Biochemist: The target is a response regulator from Anaerolineales: MSLNTQSTILIVEDDPVIRGIIELNLVDEGYDVLSAEDGLEGVRAATEKQPGIILMDMRLPNITGWEATRRLKARRETSSIPIIALTAQSTSKDLRRCFDAGCDAFMTKPIQFAQLFTKIEMLLNRSANLIE

The starting nanobody, numbered sequentially, is: EVQLVESGGGLVQPGGSLRLSCAASGRTSSISQVGWFRQAPGQEREFVALIEIGGGSTDYSDSAKGRFTISRDNAKNTVYLQMNSLKPEDTGVYFCAAYVDILEDTFYWGQGTQVTVSS

Predicted starting complex, target first:
């Protein structure tokens, strides 16, 4: 059985409760889900599995989600994968960090899942329409 | 959707100047910030300058302060980066990026324009 990589979402989140809640909601919405528990594992999983989109918690052990995002955006094989940053707040400092890291979107916690689904679909559609 | 097109790059000698343009089209009324970033081959993307559309507030990287100026032309939906006193280390592909708030919280990135500083 092969995964439809267009609909595969990688969740990078170290808190197992939060990760489980996100996974359950995404699966219920019909997405295939992969998980990583820290930033280094997230970078490796994105490289190996080539998900259609990544949800990246920015506070992660080992390397931060900001650093993980920066690494993924610096490499050709992963730079085109949309990344949604999950942040605790939407301050101007966090917004600038999203710019600097190369994020495609952000969402503040607590996650409003209806809004998350809309954002995922917007980014997946943006990727499908890209002409190289 | 928003599209961003950069222009104005080219080859210039050290000490020279270039003015980059970032023209926005589409649903531009929700753009709240525009920034310039650059990437040299084999390196990570680097922040250069940012302008807040509503208030006009600007911010610059340490390497850009005093040499580069970000500005905008509201009538043309265009943001500029005036680059003076250019150095070889300024060489790279320059991208503009726009943040769209109001129900989106998304970023749009241009395709980039090449700047080469060499004698």
């Amino acid at each position: 059985m092969s995964l439809n990589t267009q609909s595969t979402i990688l969740i990078v989140e170290d808190d197992p409760v939060i990760r489980g809640i996100i996974e359950l909601n995404l699966v219920d919405e019909g997405y295939d889900v992969l998980s990583a528990e820290d930033g280094l594992e997230g970078v490796r999983a994105a490289t190996e599995k080539q998900p259609g989109i990544i949800l990246m918690d920015m506070r992660l052990p080992n390397i931060t989600g900001w650093e993980a995002t920066r690494r993924l955006k610096a490499r050709r094989e992963t730079s085109s994968i949309p990344i949604i940053a999950l942040t605790a707040q939407s301050t101007s400092k966090d917004l600038r960090r999203c710019f600097d890291a190369g994020c495609d979107a952000f969402m503040t916690k607590p996650i409003q899942f209806a809004q998350l689904f809309t954002k995922i679909e917007m980014l997946l559609n943006r990727s499908a329409n890209l002409i190289e | 959707e928003v599209q961003l097109v950069e222009s104005g790059g080219g080859l210039v000698q050290p000490g020279g100047s270039l003015r980059l343009s970032c023209a926005a089209s589409g649903r531009t009324s929700s753009i709240s910030q525009v920034g310039w970033f650059r990437q040299a081959p084999g390196q990570e993307r680097e922040f250069v300058a940012l302008i807040e559309i509503g208030g006009g507030s600007t911010d610059y990287s340490d390497s850009a302060k005093g040499r580069f100026t970000i500005s905008r032309d509201n009538a043309k939906n265009t943001v500029y980066l005036q680059m003076n006193s250019l150095k070889p280390e300024d060489t790279g592909v320059y991208f503009c990026a726009a943040y769209v708030d109001i129900l989106e919280d998304t970023f749009y990135w241009g395709q980039g324009t090449q700047v080469t500083v060499s004698s």

Structural biologist: All structures and binding effects here are computed, not measured.

Biochemist: The first mutant changes Asp59 to Leu in CDR2 and Phe107 to Met in CDR3. Asp59 forms a salt bridge with target Arg96, while Phe107 nestles among target Leu95, Cys98, Phe99 and residues 103 to 106. Is the predicted effect on affinity positive, negative or null?

Structural biologist: Strongly negative. No reliable binding mode emerges. Losing the charge pair, the flat ring or both could be responsible.

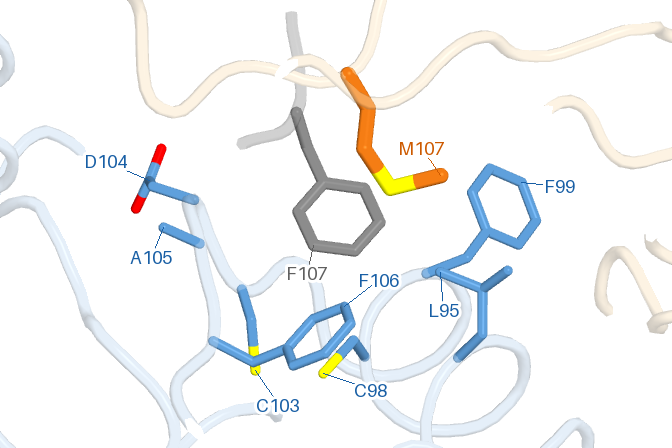
Phe107 to Met (old side chain gray, new orange), with target residues including Leu95, Cys98 and Phe99 in blue. Throughout, dashed lines are the polar contacts of just the one model drawn; a bond that most other predictions lack is treated as absent in the text.

Biochemist: Next come Glu104 to Asp and Phe107 to Tyr. In CDR3, Glu104 touches target Met122, and its backbone hydrogen-bonds to target Lys119. Does this mutant retain less predicted affinity than the start?

Structural biologist: Yes, far less, and its placement is uncertain. The added hydroxyl may suit the largely nonpolar pocket poorly, though the shorter acid could also matter.

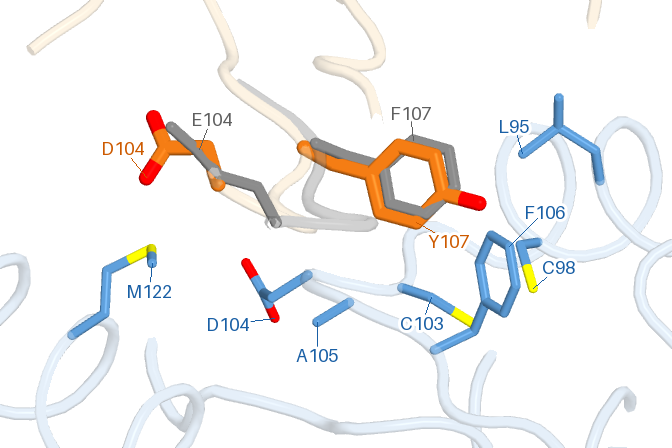
Phe107 to Tyr and Glu104 to Asp, overlaid on the earlier pose, near target Cys98, Phe106 and Met122.

Biochemist: CDR3's Tyr99 rests against target Leu95, Phe99 and Phe106. Would Tyr99 to Val, with Asp59 to Glu at the salt bridge, tighten or loosen the modelled grip?

Structural biologist: Loosen it greatly, leaving no dependable pose. Glutamate keeps the charge, so I suspect valine is too short to cover that hydrophobic patch.

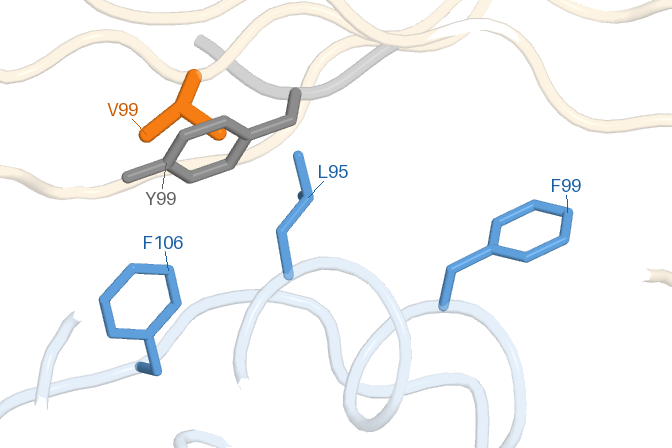
Tyr99 to Val beside target Leu95, Phe99 and Phe106.

Biochemist: Evaluate Asp59 to Glu with Tyr108 to Trp, where the CDR3 tyrosine leans on target Arg126 and hydrogen-bonds to it. Better binder, worse or equivalent?

Structural biologist: Predicted better, so this becomes the working design. Glu59 keeps the bridge to target Arg96, and Trp108 lies against target Arg126 without the hydrogen bond. The longer acid or the broader ring might help.

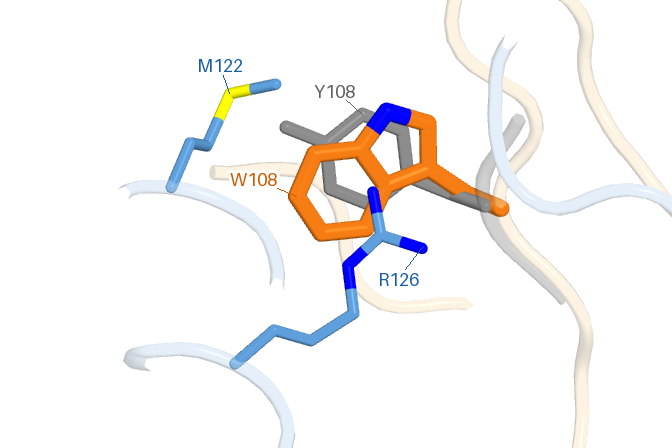
Tyr108 to Trp beside target Met122 and Arg126.

Biochemist: Now take Gln33 to Glu in CDR1, Ala97 to Gly in CDR3, and Trp108 back to Tyr. The first two touch target Phe99, the third target Arg126. What is the expected effect on affinity?

Structural biologist: Positive, and all three carry forward. Glu33 and Gly97 only graze target Phe99, Tyr108 stays against target Arg126, and framework Gln39 gains a hydrogen bond to target Ala74's backbone. Extra room around target Phe99 may let the nanobody settle better, but no edit is isolated.

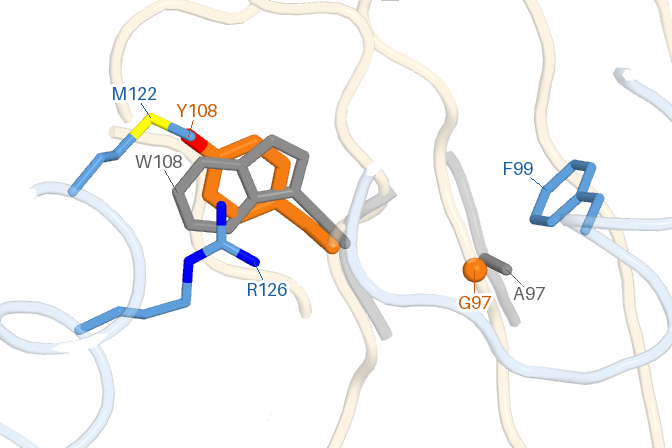
Trp108 to Tyr and Ala97 to Gly with target Phe99, Met122 and Arg126.

Biochemist: Glu59 pairs with target Arg96, and CDR3's Asp105 contacts target Phe106, including a hydrogen bond between backbones. With Glu59 to Asp and Asp105 to Tyr, is predicted affinity lower than the working design's?

Structural biologist: Yes, much lower. Both positions keep those interactions, although framework Phe37 loses touch with target Asp100. The contacts don't explain so large a drop.

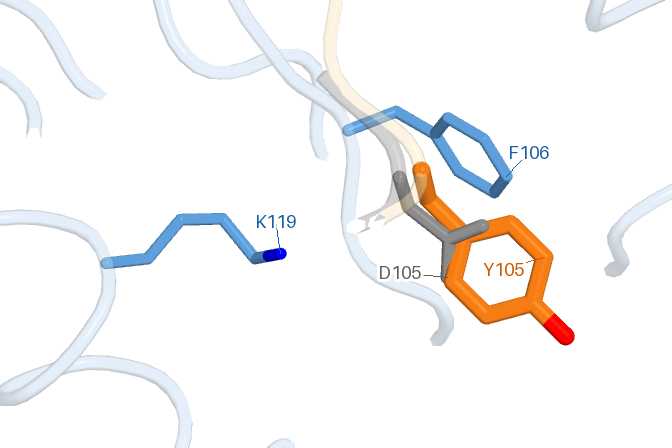
Asp105 to Tyr near target Phe106 and Lys119.

Biochemist: Consider Gly97 to Pro, Tyr99 to Phe and Glu104 to Gly. Gly97 brushes target Phe99, Tyr99 covers the hydrophobic patch, and Glu104's backbone bonds to target Lys119. Tighter or looser?

Structural biologist: Far looser in the prediction, with no convincing docking. Proline restricts the backbone and glycine frees it, so CDR3 may change shape. The missing hydroxyl can't be judged separately.

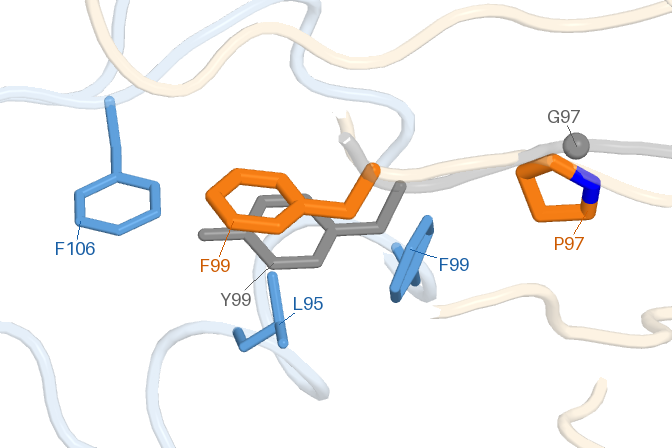
Tyr99 to Phe and Gly97 to Pro beside target Leu95, Phe99 and Phe106.

Biochemist: Glu33 skims target Phe99, and Asp105 lies along target Phe106. Do Glu33 to Ile and Asp105 to Trp make a better, worse or equivalent binder?

Structural biologist: A much worse one, as computed. No trustworthy contacts emerge, but a large ring may be a poor substitute for Asp105, as the Tyr105 mutant also suggests.

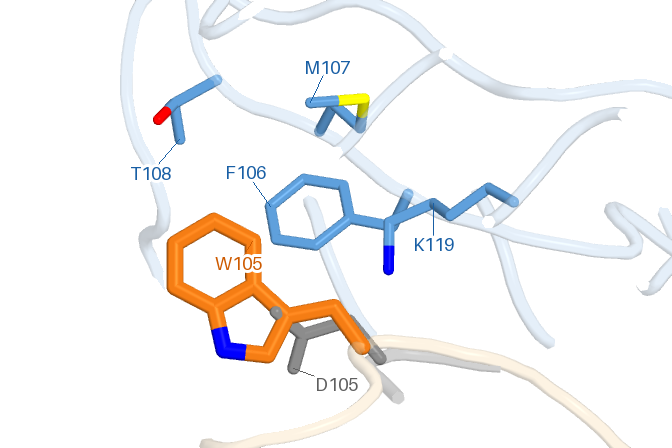
Asp105 to Trp near target Phe106, Met107, Thr108 and Lys119.

Biochemist: What about Ser29 to Phe with Tyr99 to Leu? Ser29, in CDR1, has no consistent target contact, while Tyr99 sits on the hydrophobic patch. Positive, negative or null?

Structural biologist: The predicted effect is sharply negative, and the pose is unresolved. Leucine, like valine, may fail to replace the ring's broad face, although Phe29 could also disturb CDR1.

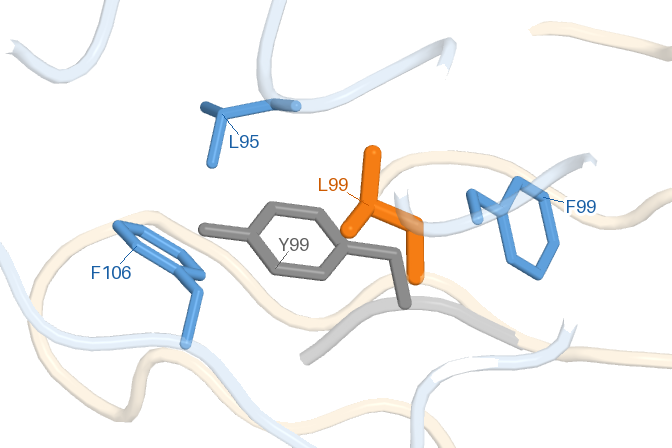
Tyr99 to Leu beside target Leu95, Phe99 and Phe106.

Biochemist: Take Gly35 to Ser in CDR1 and Gly97 to Tyr. Both glycines scarcely reach target Phe99. Does this mutant retain less affinity?

Structural biologist: Yes, far less is predicted, with no clear binding mode. The added side chains probably fill space that target Phe99 needs.

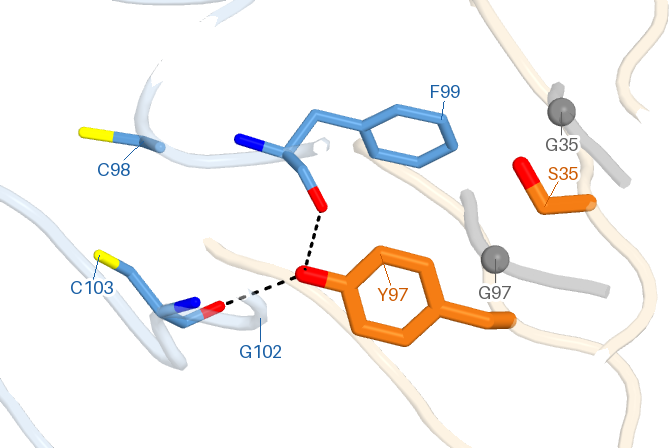
Gly97 to Tyr and Gly35 to Ser near target Cys98, Phe99, Gly102 and Cys103.

Biochemist: Asp105 lies against target Phe106, and Phe107 fills the neighbouring pocket. Would Asp105 to Gly with Phe107 to Leu tighten or loosen the modelled grip?

Structural biologist: Loosen it considerably. Their backbone hydrogen bonds survive, but Gly105 stops packing against target Phe106, and Leu107 misses target Leu95, Cys103 and Phe106. Binder Phe37, Gln39 and Thr106 also lose contacts. Backbone pairing apparently needs side-chain packing around it.

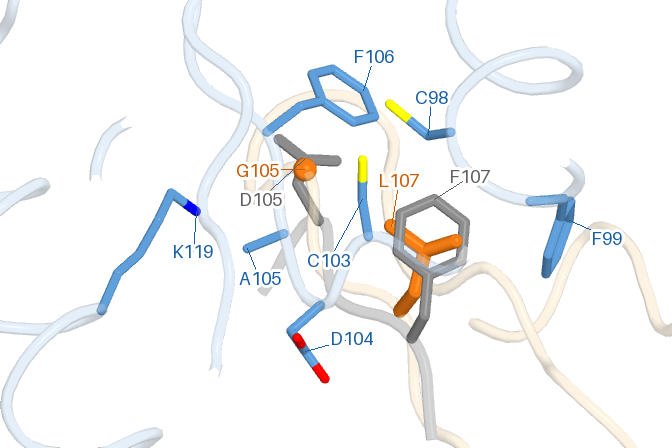
Phe107 to Leu and Asp105 to Gly near target Cys98, Phe99 and Phe106.

Biochemist: Evaluate Glu59 to Asp with Asp101 to Gly. Glu59 bridges to target Arg96, while Asp101, in CDR3, has no lasting target contact. Better, worse or equivalent?

Structural biologist: A better predicted binder, and the new working design. Asp59 keeps the bridge and Gly101 gains no steady partner, so contacts leave the gain unexplained. Since the Tyr105 mutant also carries Asp59, its loss probably comes from the tyrosine.

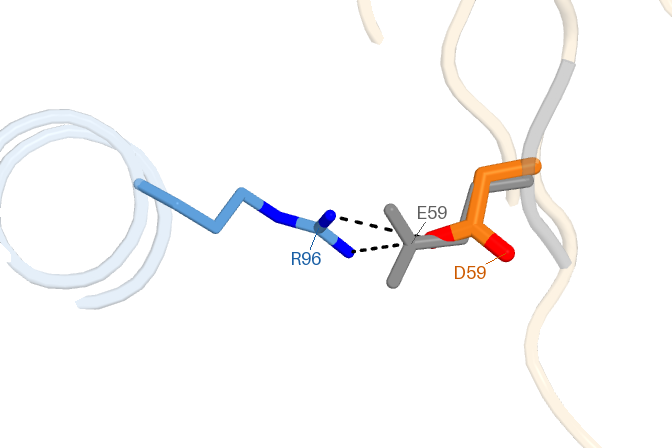
Glu59 to Asp beside target Arg96.

Biochemist: Next are Ser57 to Arg in CDR2 and Thr106 to Met in CDR3. Ser57 has no regular partner, and Thr106 touches target Ala105 and Met122. Which way does predicted affinity move, if at all?

Structural biologist: Up, and both edits are kept. Met106 lies against target Met122 and Leu123, Arg57 finds no stable contact, and Tyr108 loses a hydrogen bond it makes to target Arg126 in the preceding design. Methionine's longer reach toward that nonpolar helix face plausibly helps, though Arg57 may contribute.

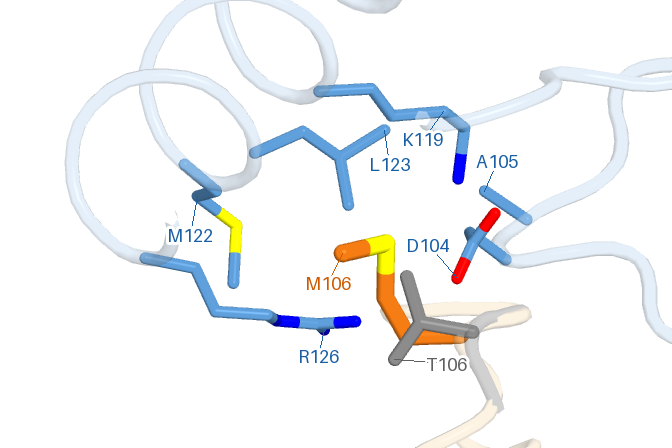
Thr106 to Met near target Ala105, Met122 and Leu123.

Biochemist: With Gly97 just reaching target Phe99 and Phe107 in its pocket, do Gly97 to Ala and Phe107 to Ser leave less predicted affinity?

Structural biologist: Yes, much less, and no credible pose. Small, polar serine probably leaves the pocket unfilled.

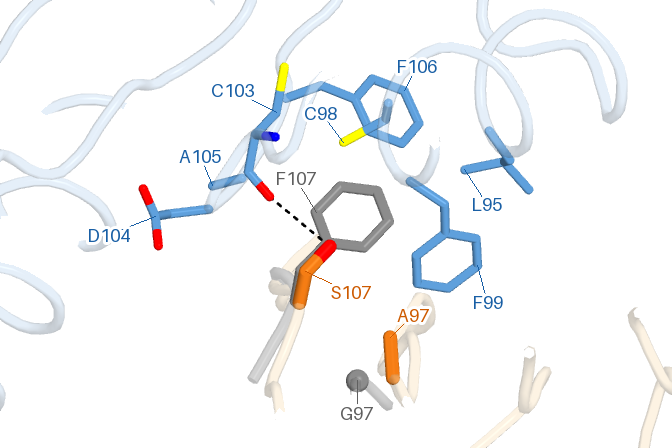
Phe107 to Ser and Gly97 to Ala near target Leu95, Cys98, Phe99 and Phe106.

Biochemist: Consider Gly97 to Ala, Asp105 to Gly and Met106 to Leu. These meet the target at Phe99, at Phe106, and at Met122 and Leu123, respectively. Would the expected grip tighten or loosen?

Structural biologist: Loosen greatly. Ala97 makes fuller contact with target Phe99, but Gly105 keeps only its backbone bond to target Phe106, and Leu106 reaches target Met122 alone. Thinner packing along CDR3 is a likely cause.

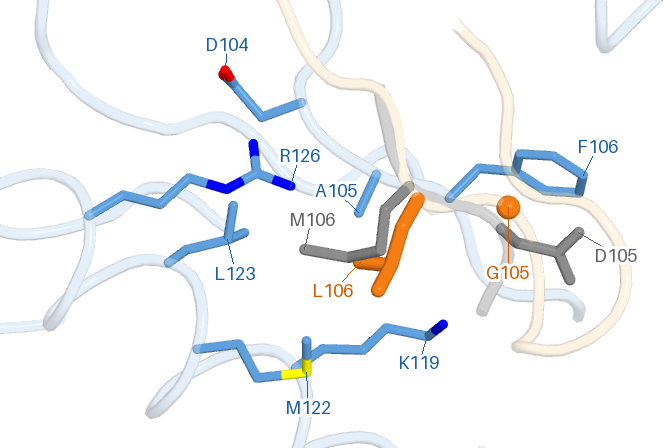
Met106 to Leu and Asp105 to Gly near target Phe106, Met122 and Leu123.

Biochemist: Which design is best overall?

Structural biologist: The one carrying Gln33 to Glu, Ser57 to Arg, Ala97 to Gly, Asp101 to Gly and Thr106 to Met, predicted to bind far better than the start: EVQLVESGGGLVQPGGSLRLSCAASGRTSSISEVGWFRQAPGQEREFVALIEIGGGRTDYSDSAKGRFTISRDNAKNTVYLQMNSLKPEDTGVYFCGAYVGILEDMFYWGQGTQVTVSS

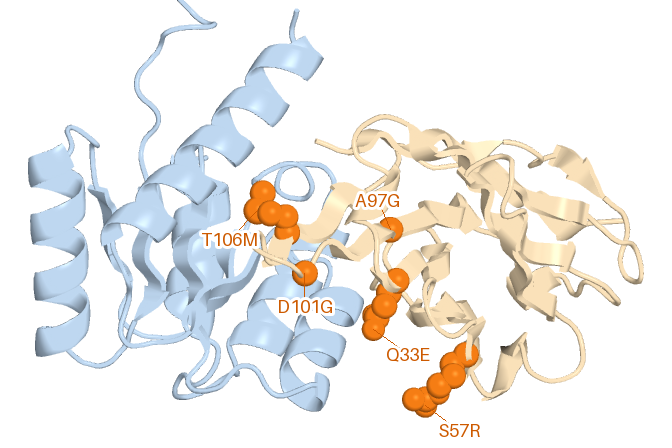
The final complex, with the target pale blue, the binder pale orange and side chains differing from the start as orange spheres.

Biochemist: What does this target want from a binder?

Structural biologist: The predictions favor a hydrophobic cradle for target Phe99, built from binder Phe37, Leu50, Tyr99, Phe107 and Trp109, with glycines at 35 and 97 leaving room. Binder Asp105 and Phe107 pair their backbones with target Phe106 and Asp104. Around that core, they favor either acid at binder 59 for target Arg96, an aromatic ring at binder 108 for target Arg126, and probably a long nonpolar side chain at binder 106 for target Met122 and Leu123.

They disfavor replacing the binder's Phe107, Tyr99 or Asp105, or putting proline or a bulky residue at 97. Every mutant combines edits, so these single-position preferences remain inferences.